The target is an FeS cluster biogenesis domain-containing protein from Bacillaceae, possibly just one domain of it. Its binding site combines strands bearing aromatic and charged side chains, a glycine-rich loop and the end of a helix.

Target sequence: MVFEISQSAANFYKNEFDLQNNEAIRLFVRGAEGFFLGVEKGELEQEAHIFEMNGVKFFINENDLWHFEGKKLDFCSKSEAMILS

Starting minibinder, 92 residues: SRELARLLADAMDRAVERLPPDLREEIREIIAAIREGREVHERLPGARSEIIYQGSILGLQVRVRFGGDRELADAFVDVLDEAAREVRRELQ

Predicted structure:
């Protein structure tokens, strides 16, 4: 599995969420007519794939992995866009 | 385009009628921003996010933060999907 999270993306979500010690950030996809990145607080699941950046844990559950394969999550602060490409 | 944003907003206005009044009103604020052809950003000052949905639909950039109201967050995506499907059929 190749997937990257930039420092800027991790910092953006670190500032958006009030994470407890046992919480991480779940990444998933929602929507049938468009690709919508879903981002939510959650607890790690047994079969999750874990990514860590700037002390923030992110996870992708097994059923969601294919949406992220070969991509990078990056935040452009100038345009205020979160880009998964 | 502004025409595409207006078509999407019109379709969303129709789709929200099935929702409970409280959810309709909250989503209508987001629809108003879409109708103006602007990027949609979370507007609730000071609230920490629990769910963020973001992406592109019909060429429009959308990002909405929800403070823990999962029913509202899920309803928003459902409305947006239904509206986008309707607009695509209209454009064929």
């Amino acid at each position: 599995m190749v997937f990257e999270i930039s420092q800027s993306a991790a910092n953006f979500y670190k500032n958006e969420f009030d994470l407890q010690n046992n919480e991480a950030i779940r990444l998933f996809v929602r929507g049938a007519e468009g690709f919508f990145l879903g981002v939510e607080k959650g607890e790690l699941e047994q079969e999750a794939h874990i990514f860590e950046m700037n002390g923030v844990k992110f996870f992708i559950n097994e059923n969601d992995l294919w949406h992220f394969e070969g991509k990078k999550l990056d935040f452009c602060s100038k345009s205020e866009a979160m880009i998964l490409s | 385009s502004r025409e595409l944003a207006r078509l999407l907003a019109d379709a969303m206005d129709r789709a929200v009628e099935r929702l409970p009044p409280d959810l309709r009103e909250e989503i209508r604020e987001i629809i108003a921003a879409i109708r103006e052809g602007r990027e949609v950003h979370e507007r609730l000052p000071g609230a920490r996010s629990e769910i963020i949905y973001q992406g592109s639909i019909l060429g429009l950039q959308v990002r909405v933060r929800f403070g823990g109201d999962r029913e509202l967050a899920d309803a928003f995506v459902d409305v947006l999907d239904e509206a986008a499907r309707e607009v695509r059929r209209e454009l064929q």

The binder's first strand pairs backbone to backbone with target Leu37, Val39 and Lys41. Its second strand reaches the target helix, while its third helix lies against target Arg30, Phe36 and the loop between them. All structures and effects here come from computation, not from experiment. Each variant is built on and compared with the reference, the best design so far.

What does I57K, in the binder's first strand, do?

It is predicted to impair binding severely. Binder Ile57 rests against target Phe36, whereas the lysine variant cannot be placed reliably on the target. A charged side chain probably suits this aromatic surface poorly, though there are no new contacts to inspect. The starting design remains the reference.

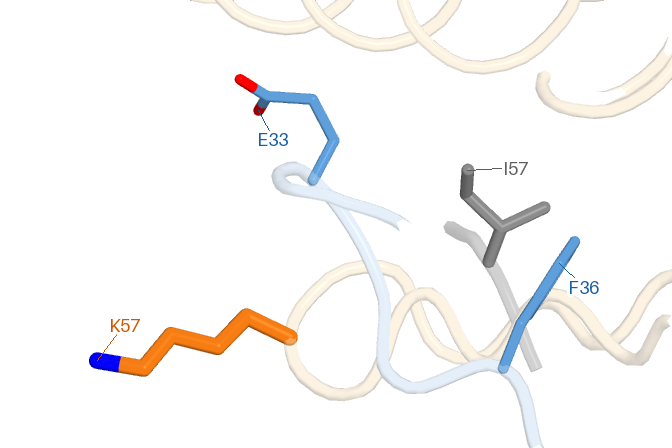
I57K is laid onto the earlier pose near target Glu33 and Phe36, with the old side chain gray, the new one orange and target residues blue. In every panel, a dashed line is a polar contact in that particular model; the text counts only contacts that most of the models share.

How does the binder fare with H41R in a loop and I51H and I57W in the first strand?

Predicted affinity is lower. Binder Arg41 only grazes target Glu80, where the histidine had no steady partner. Binder His51 and Trp57 still meet target Glu40 and Phe36, respectively, as the isoleucines did, so the contacts do not explain the decline.

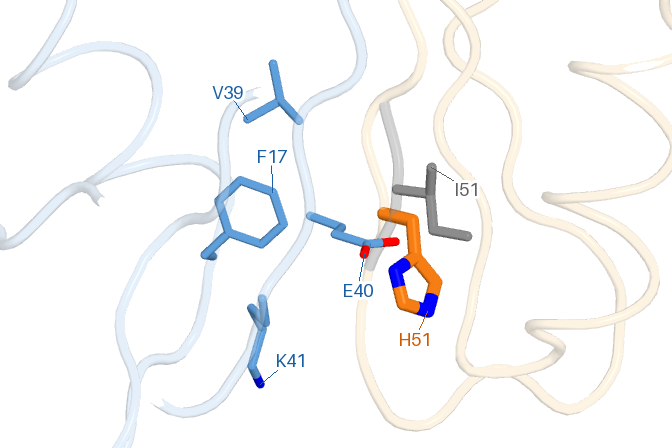
I51H is shown with target Phe17, Val39, Glu40 and Lys41.

What follows from combining S49K, I52W and R63W?

The variant ranks worse. In the loop before the first strand, binder Lys49 loses the serine's hydrogen bonds to target Glu16. Binder Trp52 keeps its backbone pairing but leaves target Tyr13 and Phe17, and second-strand Trp63 gives up target Phe12. A looser fit along the target helix may be responsible, though no single edit can be blamed.

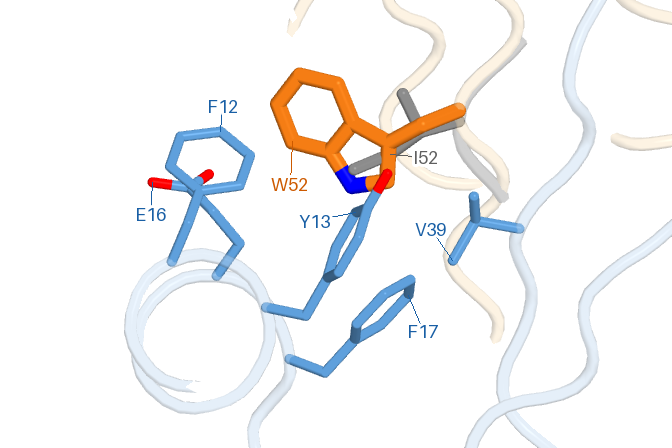
I52W is shown with target Tyr13, Glu16, Phe17 and Val39.

What is the effect of E50W in the first strand?

This edit is predicted to impair binding. Binder Glu50 holds target Lys41 through both a backbone hydrogen bond and a salt bridge. Tryptophan preserves the backbone bond and still lies against the lysine, but cannot pair with its charge, which plausibly contributes to the loss.

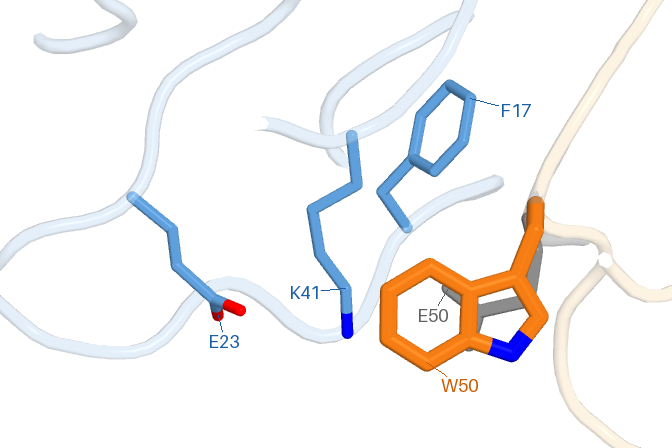
E50W is shown with target Phe17, Glu23 and Lys41.

How does L80I, in the third helix, compare?

It ranks better and becomes the reference, so L80I is carried forward. Both leucine and isoleucine touch target Phe36, and binder Tyr53 now gains a hydrogen bond to target Arg30. Isoleucine branches closer to the backbone, which may settle the helix more snugly while keeping the contact hydrophobic.

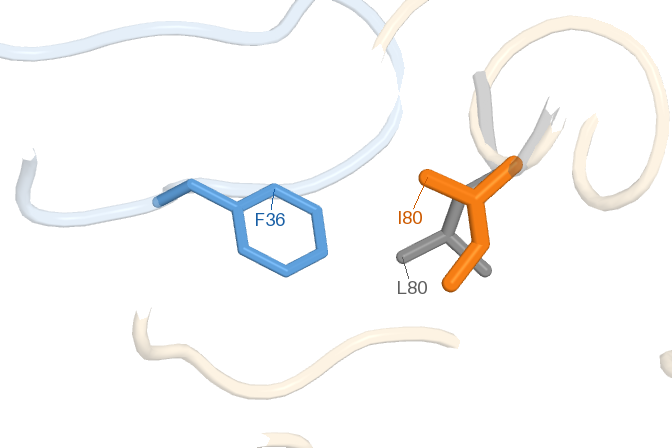
L80I is shown beside target Phe36.

What happens with Q54Y and R63Y in the strands and V77N in the third helix?

Predicted affinity is far lower, and the binder shifts position. Binder Gln54 hydrogen-bonds to the backbones of target Leu37 and Met82, whereas the tyrosine pairs with target Phe35. Binder Tyr63 bonds to target Met82 in place of Glu80, and binder Asn77 meets target Phe36 in place of Arg30. The altered strand pairing is a likely cost.

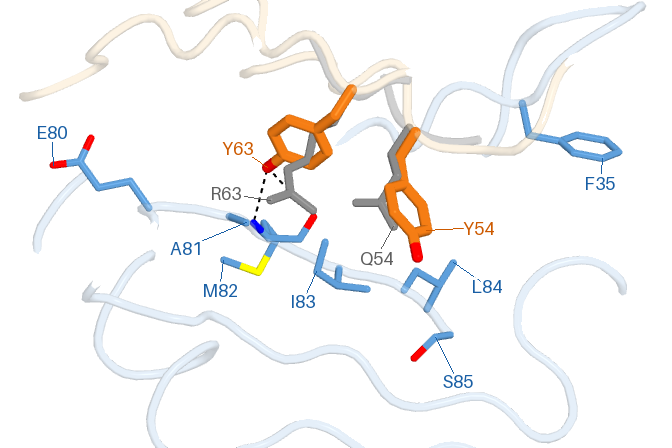
Q54Y and R63Y are shown near target Phe35, Met82 and Leu84, with the old binder laid onto the new pose.

Where do E50N, Q54I and D74E leave the design?

It ranks far worse. Binder Asn50 lacks the salt bridge to target Lys41, and binder Ile54 has no side-chain amide to bond with the backbone of target Met82. In the third helix, binder Glu74 retains the salt bridge to target Arg30, although binder Tyr53 loses its hydrogen bond there. These polar losses may add up.

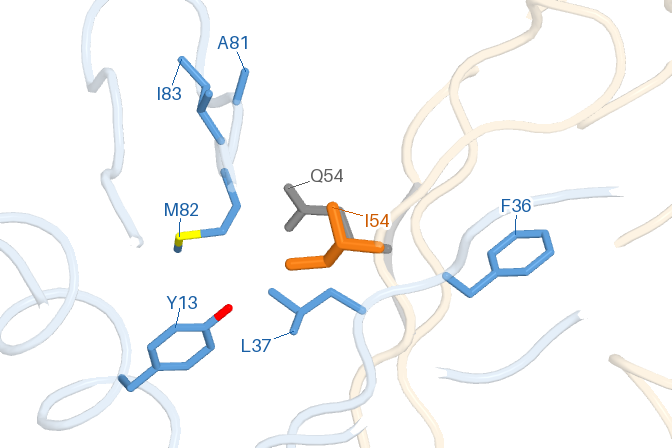
Q54I is shown with target Tyr13, Leu37 and Met82.

What comes of the neighboring edits E50V and I51R?

Predicted affinity is about the same, and the reference stays. Binder Val50 gives up the salt bridge to target Lys41, while binder Arg51 forms one with target Glu40, which the isoleucine merely touched. One charge pair may compensate for the other.

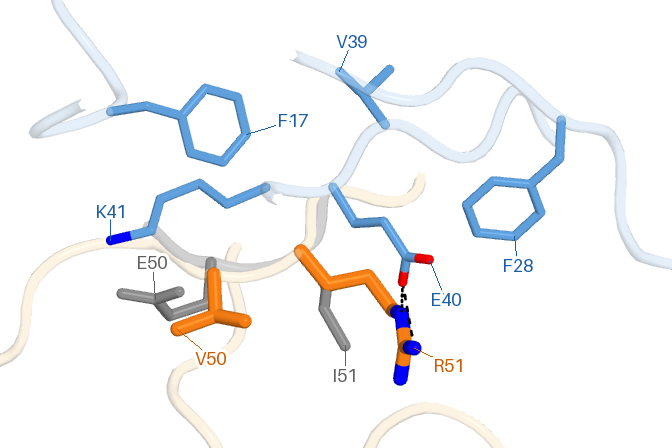
E50V and I51R are shown with target Val39, Glu40 and Lys41.

How does the loop edit S49Y fare alone?

It is predicted to impair binding. Binder Ser49 hydrogen-bonds to target Glu16 and touches target Phe17, whereas the tyrosine lies against target Phe28 and Glu40 in a shifted pose. Binder Glu50 also loses its backbone bond to target Lys41. The ring seems too bulky for the place serine occupies.

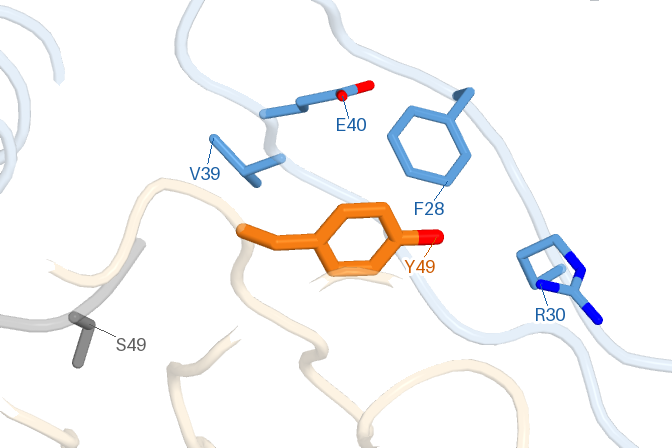
S49Y is shown near target Phe28 and Glu40, with the old binder laid onto the new pose.

What does the charge reversal R48D do in the same loop?

The ranking is essentially unchanged, and the edit is not kept. Binder Arg48 bonds to the backbone of target Asn15 and rests against target Asp18. Aspartate loses that bond and puts like charges close together, so the arginine's contacts appear dispensable.

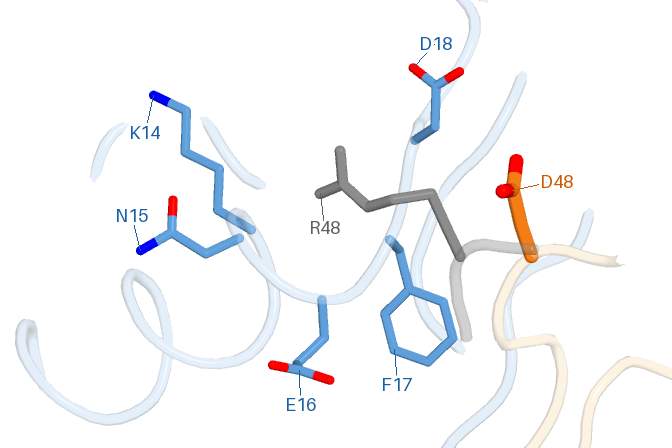
R48D is shown with target Asn15 and Asp18.

How do S49D, V77I and D81F act together?

They leave predicted affinity about level, so the reference stands. Binder Asp49 loses the serine's hold on the target, and binder Ile77 touches target Arg30 as valine did. In the third helix, binder Phe81 trades the aspartate's hydrogen bonds to the backbone of target Ala32 and Glu33 for broader packing that reaches target Arg30 and Phe36. Gains and losses may cancel.

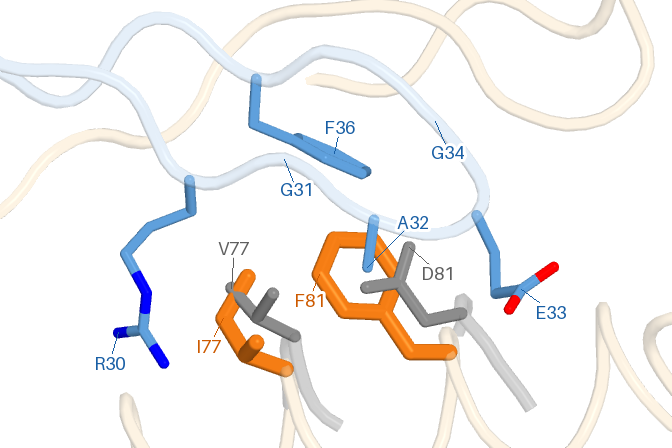
D81F and V77I are shown with target Arg30, Ala32, Glu33 and Phe36.

What is the result of Q54F with I57Q?

This variant ranks worse, and its pose moves. Like tyrosine before it, binder Phe54 pairs with target Phe35 rather than Leu37. Binder Gln57 finds no steady partner, whereas the isoleucine touches target Gly34 in the reference. A ring at binder position 54 may push the strands out of register, although neither aromatic edit occurs alone.

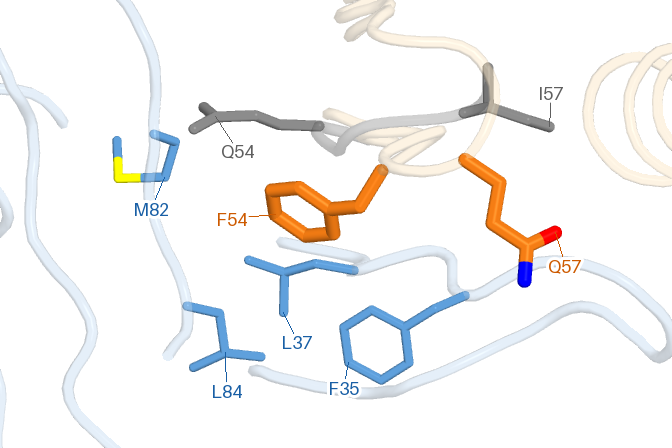
Q54F and I57Q are shown near target Phe35, Leu37 and Leu84, with the old binder laid onto the new pose.

How does the design respond to I51N, D74W and D81H?

Predicted affinity is much lower, and no dependable pose emerges. In the reference, binder Ile51 touches target Glu40, binder Asp74 pairs with target Arg30, and binder Asp81 bonds to the target loop's backbone. Removing both acids from the helix may be costly, but the separate effects are unknown.

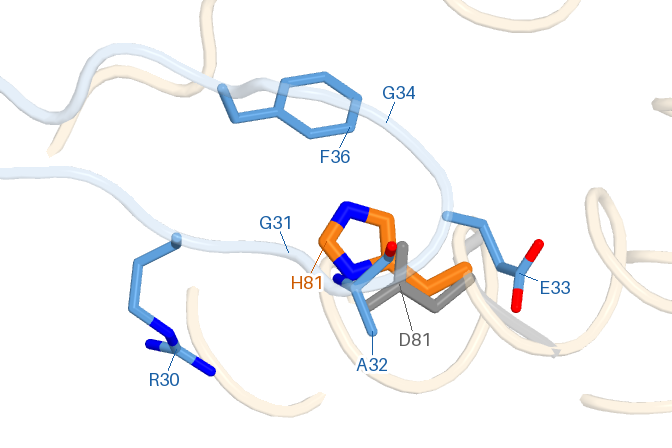
D81H is laid onto the earlier pose near target Gly31, Ala32 and Glu33.

What do I52F and R63F do in the paired binder strands?

Together they are predicted to impair binding. Binder Phe52 keeps the isoleucine's partners and adds target Phe12, but binder Phe63 loses the arginine's bond to the backbone of target Glu80 and finds no replacement. Binder Glu50 also loses its backbone pairing with target Lys41, suggesting that extra bulk nearby disturbs the strand.

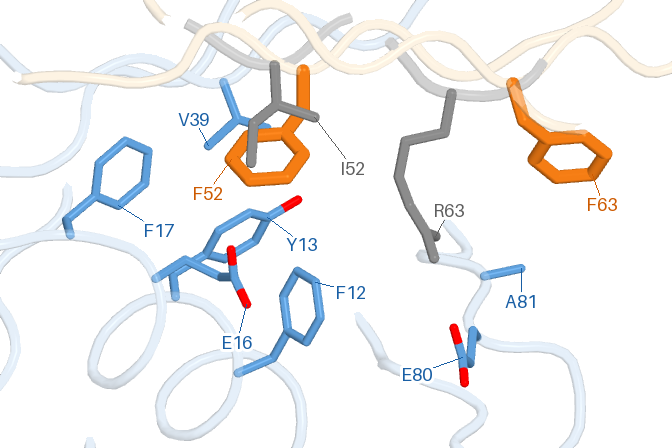
I52F and R63F are shown with target Phe12, Tyr13, Phe17 and Glu80.

Where does a variant with Q54N and R63H stand?

It ranks about level with the reference, which is retained. Binder Asn54 keeps the backbone pairing with target Leu37 and hydrogen-bonds to target Tyr13 instead of Met82. Binder His63 exchanges the bond to target Glu80 for contact with target Phe12. A shorter amide at binder position 54 appears compatible with the original register.

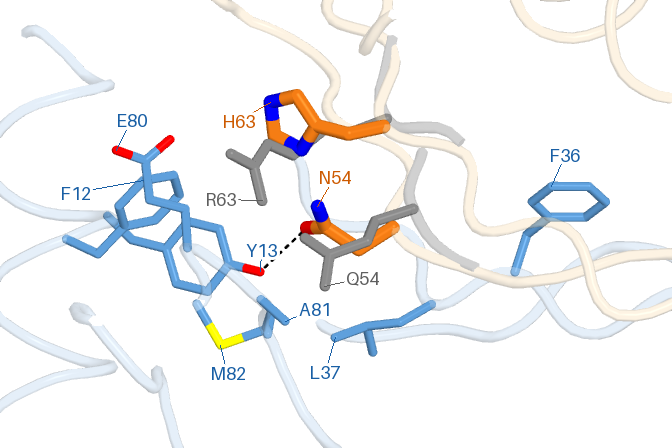
Q54N and R63H are shown with target Phe12, Tyr13, Leu37 and Met82.

What happens when R48Y joins R63F and R65K?

Predicted affinity is higher, and all three edits enter the reference. Binder Tyr48 gives up the bond to target Asn15 and lies along target Glu16, Phe17 and Asp18. On the second strand, binder Lys65 preserves the salt bridge to target Glu16, and binder Phe63 leaves target Glu80 for Phe12. That aromatic contact, absent when R63F accompanies I52F, may help, but the credit cannot be divided.

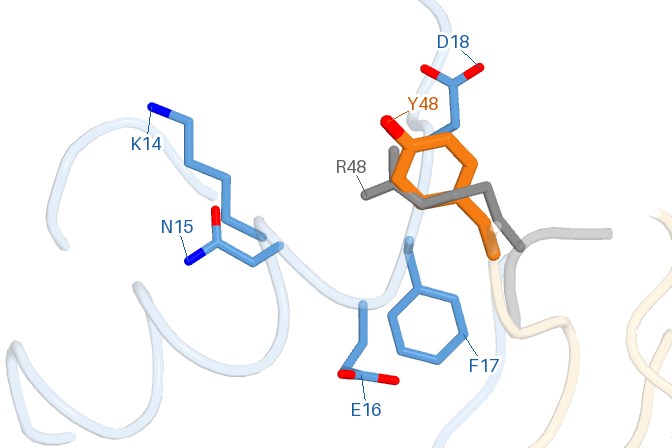
R48Y is shown with target Glu16, Phe17 and Asp18.

What is the outcome of Y53D, V77D and D81K?

They are predicted to impair binding greatly, leaving the binder's placement uncertain. In the reference, binder Tyr53 covers target Phe28, Arg30 and Gly38, binder Val77 touches target Arg30, and binder Asp81 accepts hydrogen bonds from the target loop. Charging that packing surface while reversing the neighboring charge probably spoils the fit.

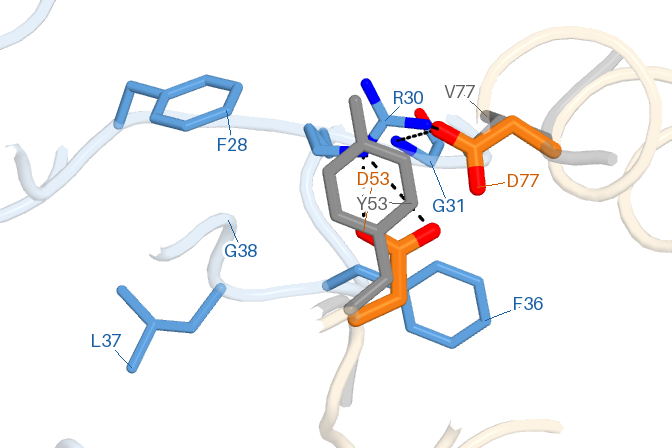
Y53D and V77D are laid onto the earlier pose near target Phe28, Arg30 and Phe36.

How does I52Q with V77I compare?

The pair is predicted to improve binding and is kept. Binder Gln52 loses contact with target Tyr13 but hydrogen-bonds to target Glu16, while still touching target Phe17 and pairing with target Val39. Binder Ile77, larger than valine, reaches target Phe36 as well as Arg30. Either edit could contribute, since V77I also appears in an earlier, neutral combination and neither is tested alone.

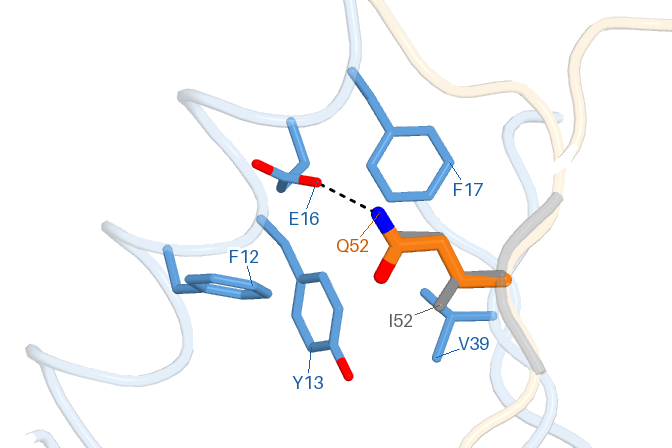
I52Q is shown with target Tyr13, Glu16, Phe17 and Val39.

This variant is the best overall. It carries R48Y, I52Q, R63F, R65K, V77I and L80I, and ranks far better than the starting design.

Final sequence: SRELARLLADAMDRAVERLPPDLREEIREIIAAIREGREVHERLPGAYSEIQYQGSILGLQVFVKFGGDRELADAFIDVIDEAAREVRRELQ

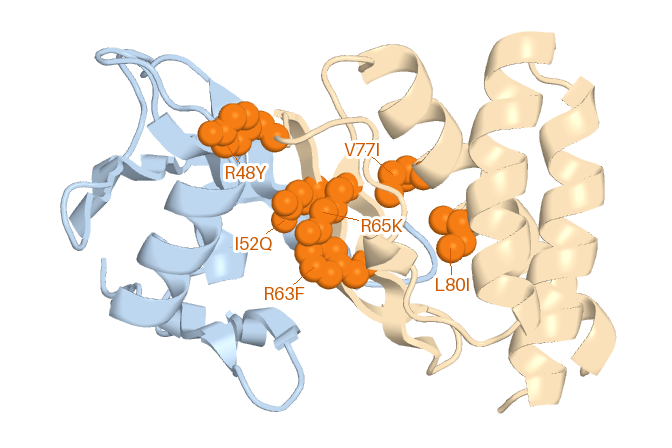
The final complex is shown with the target pale blue, the binder pale orange and side chains that differ from the start as orange spheres.

The predictions favor a binder strand whose positions 50, 52 and 54 stay paired with target Lys41, Val39 and Leu37. Glutamine or isoleucine suits binder position 52, an amide suits 54, and a salt bridge from 50 or 51 appears useful. Around target Phe36, the favored binder offers a hydrophobic surface of Tyr53 and isoleucines at 57, 77 and 80, with single edits supporting the choices at 57 and 80.

Near the target helix, the predictions favor the combination of aromatic rings at binder positions 48 and 63 with lysine at 65. The best design also retains binder Asp74 against target Arg30, binder Asp81 against the loop backbone, and binder Arg85 and Arg88 against target Glu33, though those arginines are never varied. The clearest things to avoid in the binder are lysine at 57, tyrosine at 49 and tryptophan at 50. On the weaker evidence of combined edits, the predictions also disfavor rings at 52 or 54, aspartate at 53, polar residues at 77, and histidine or lysine at 81.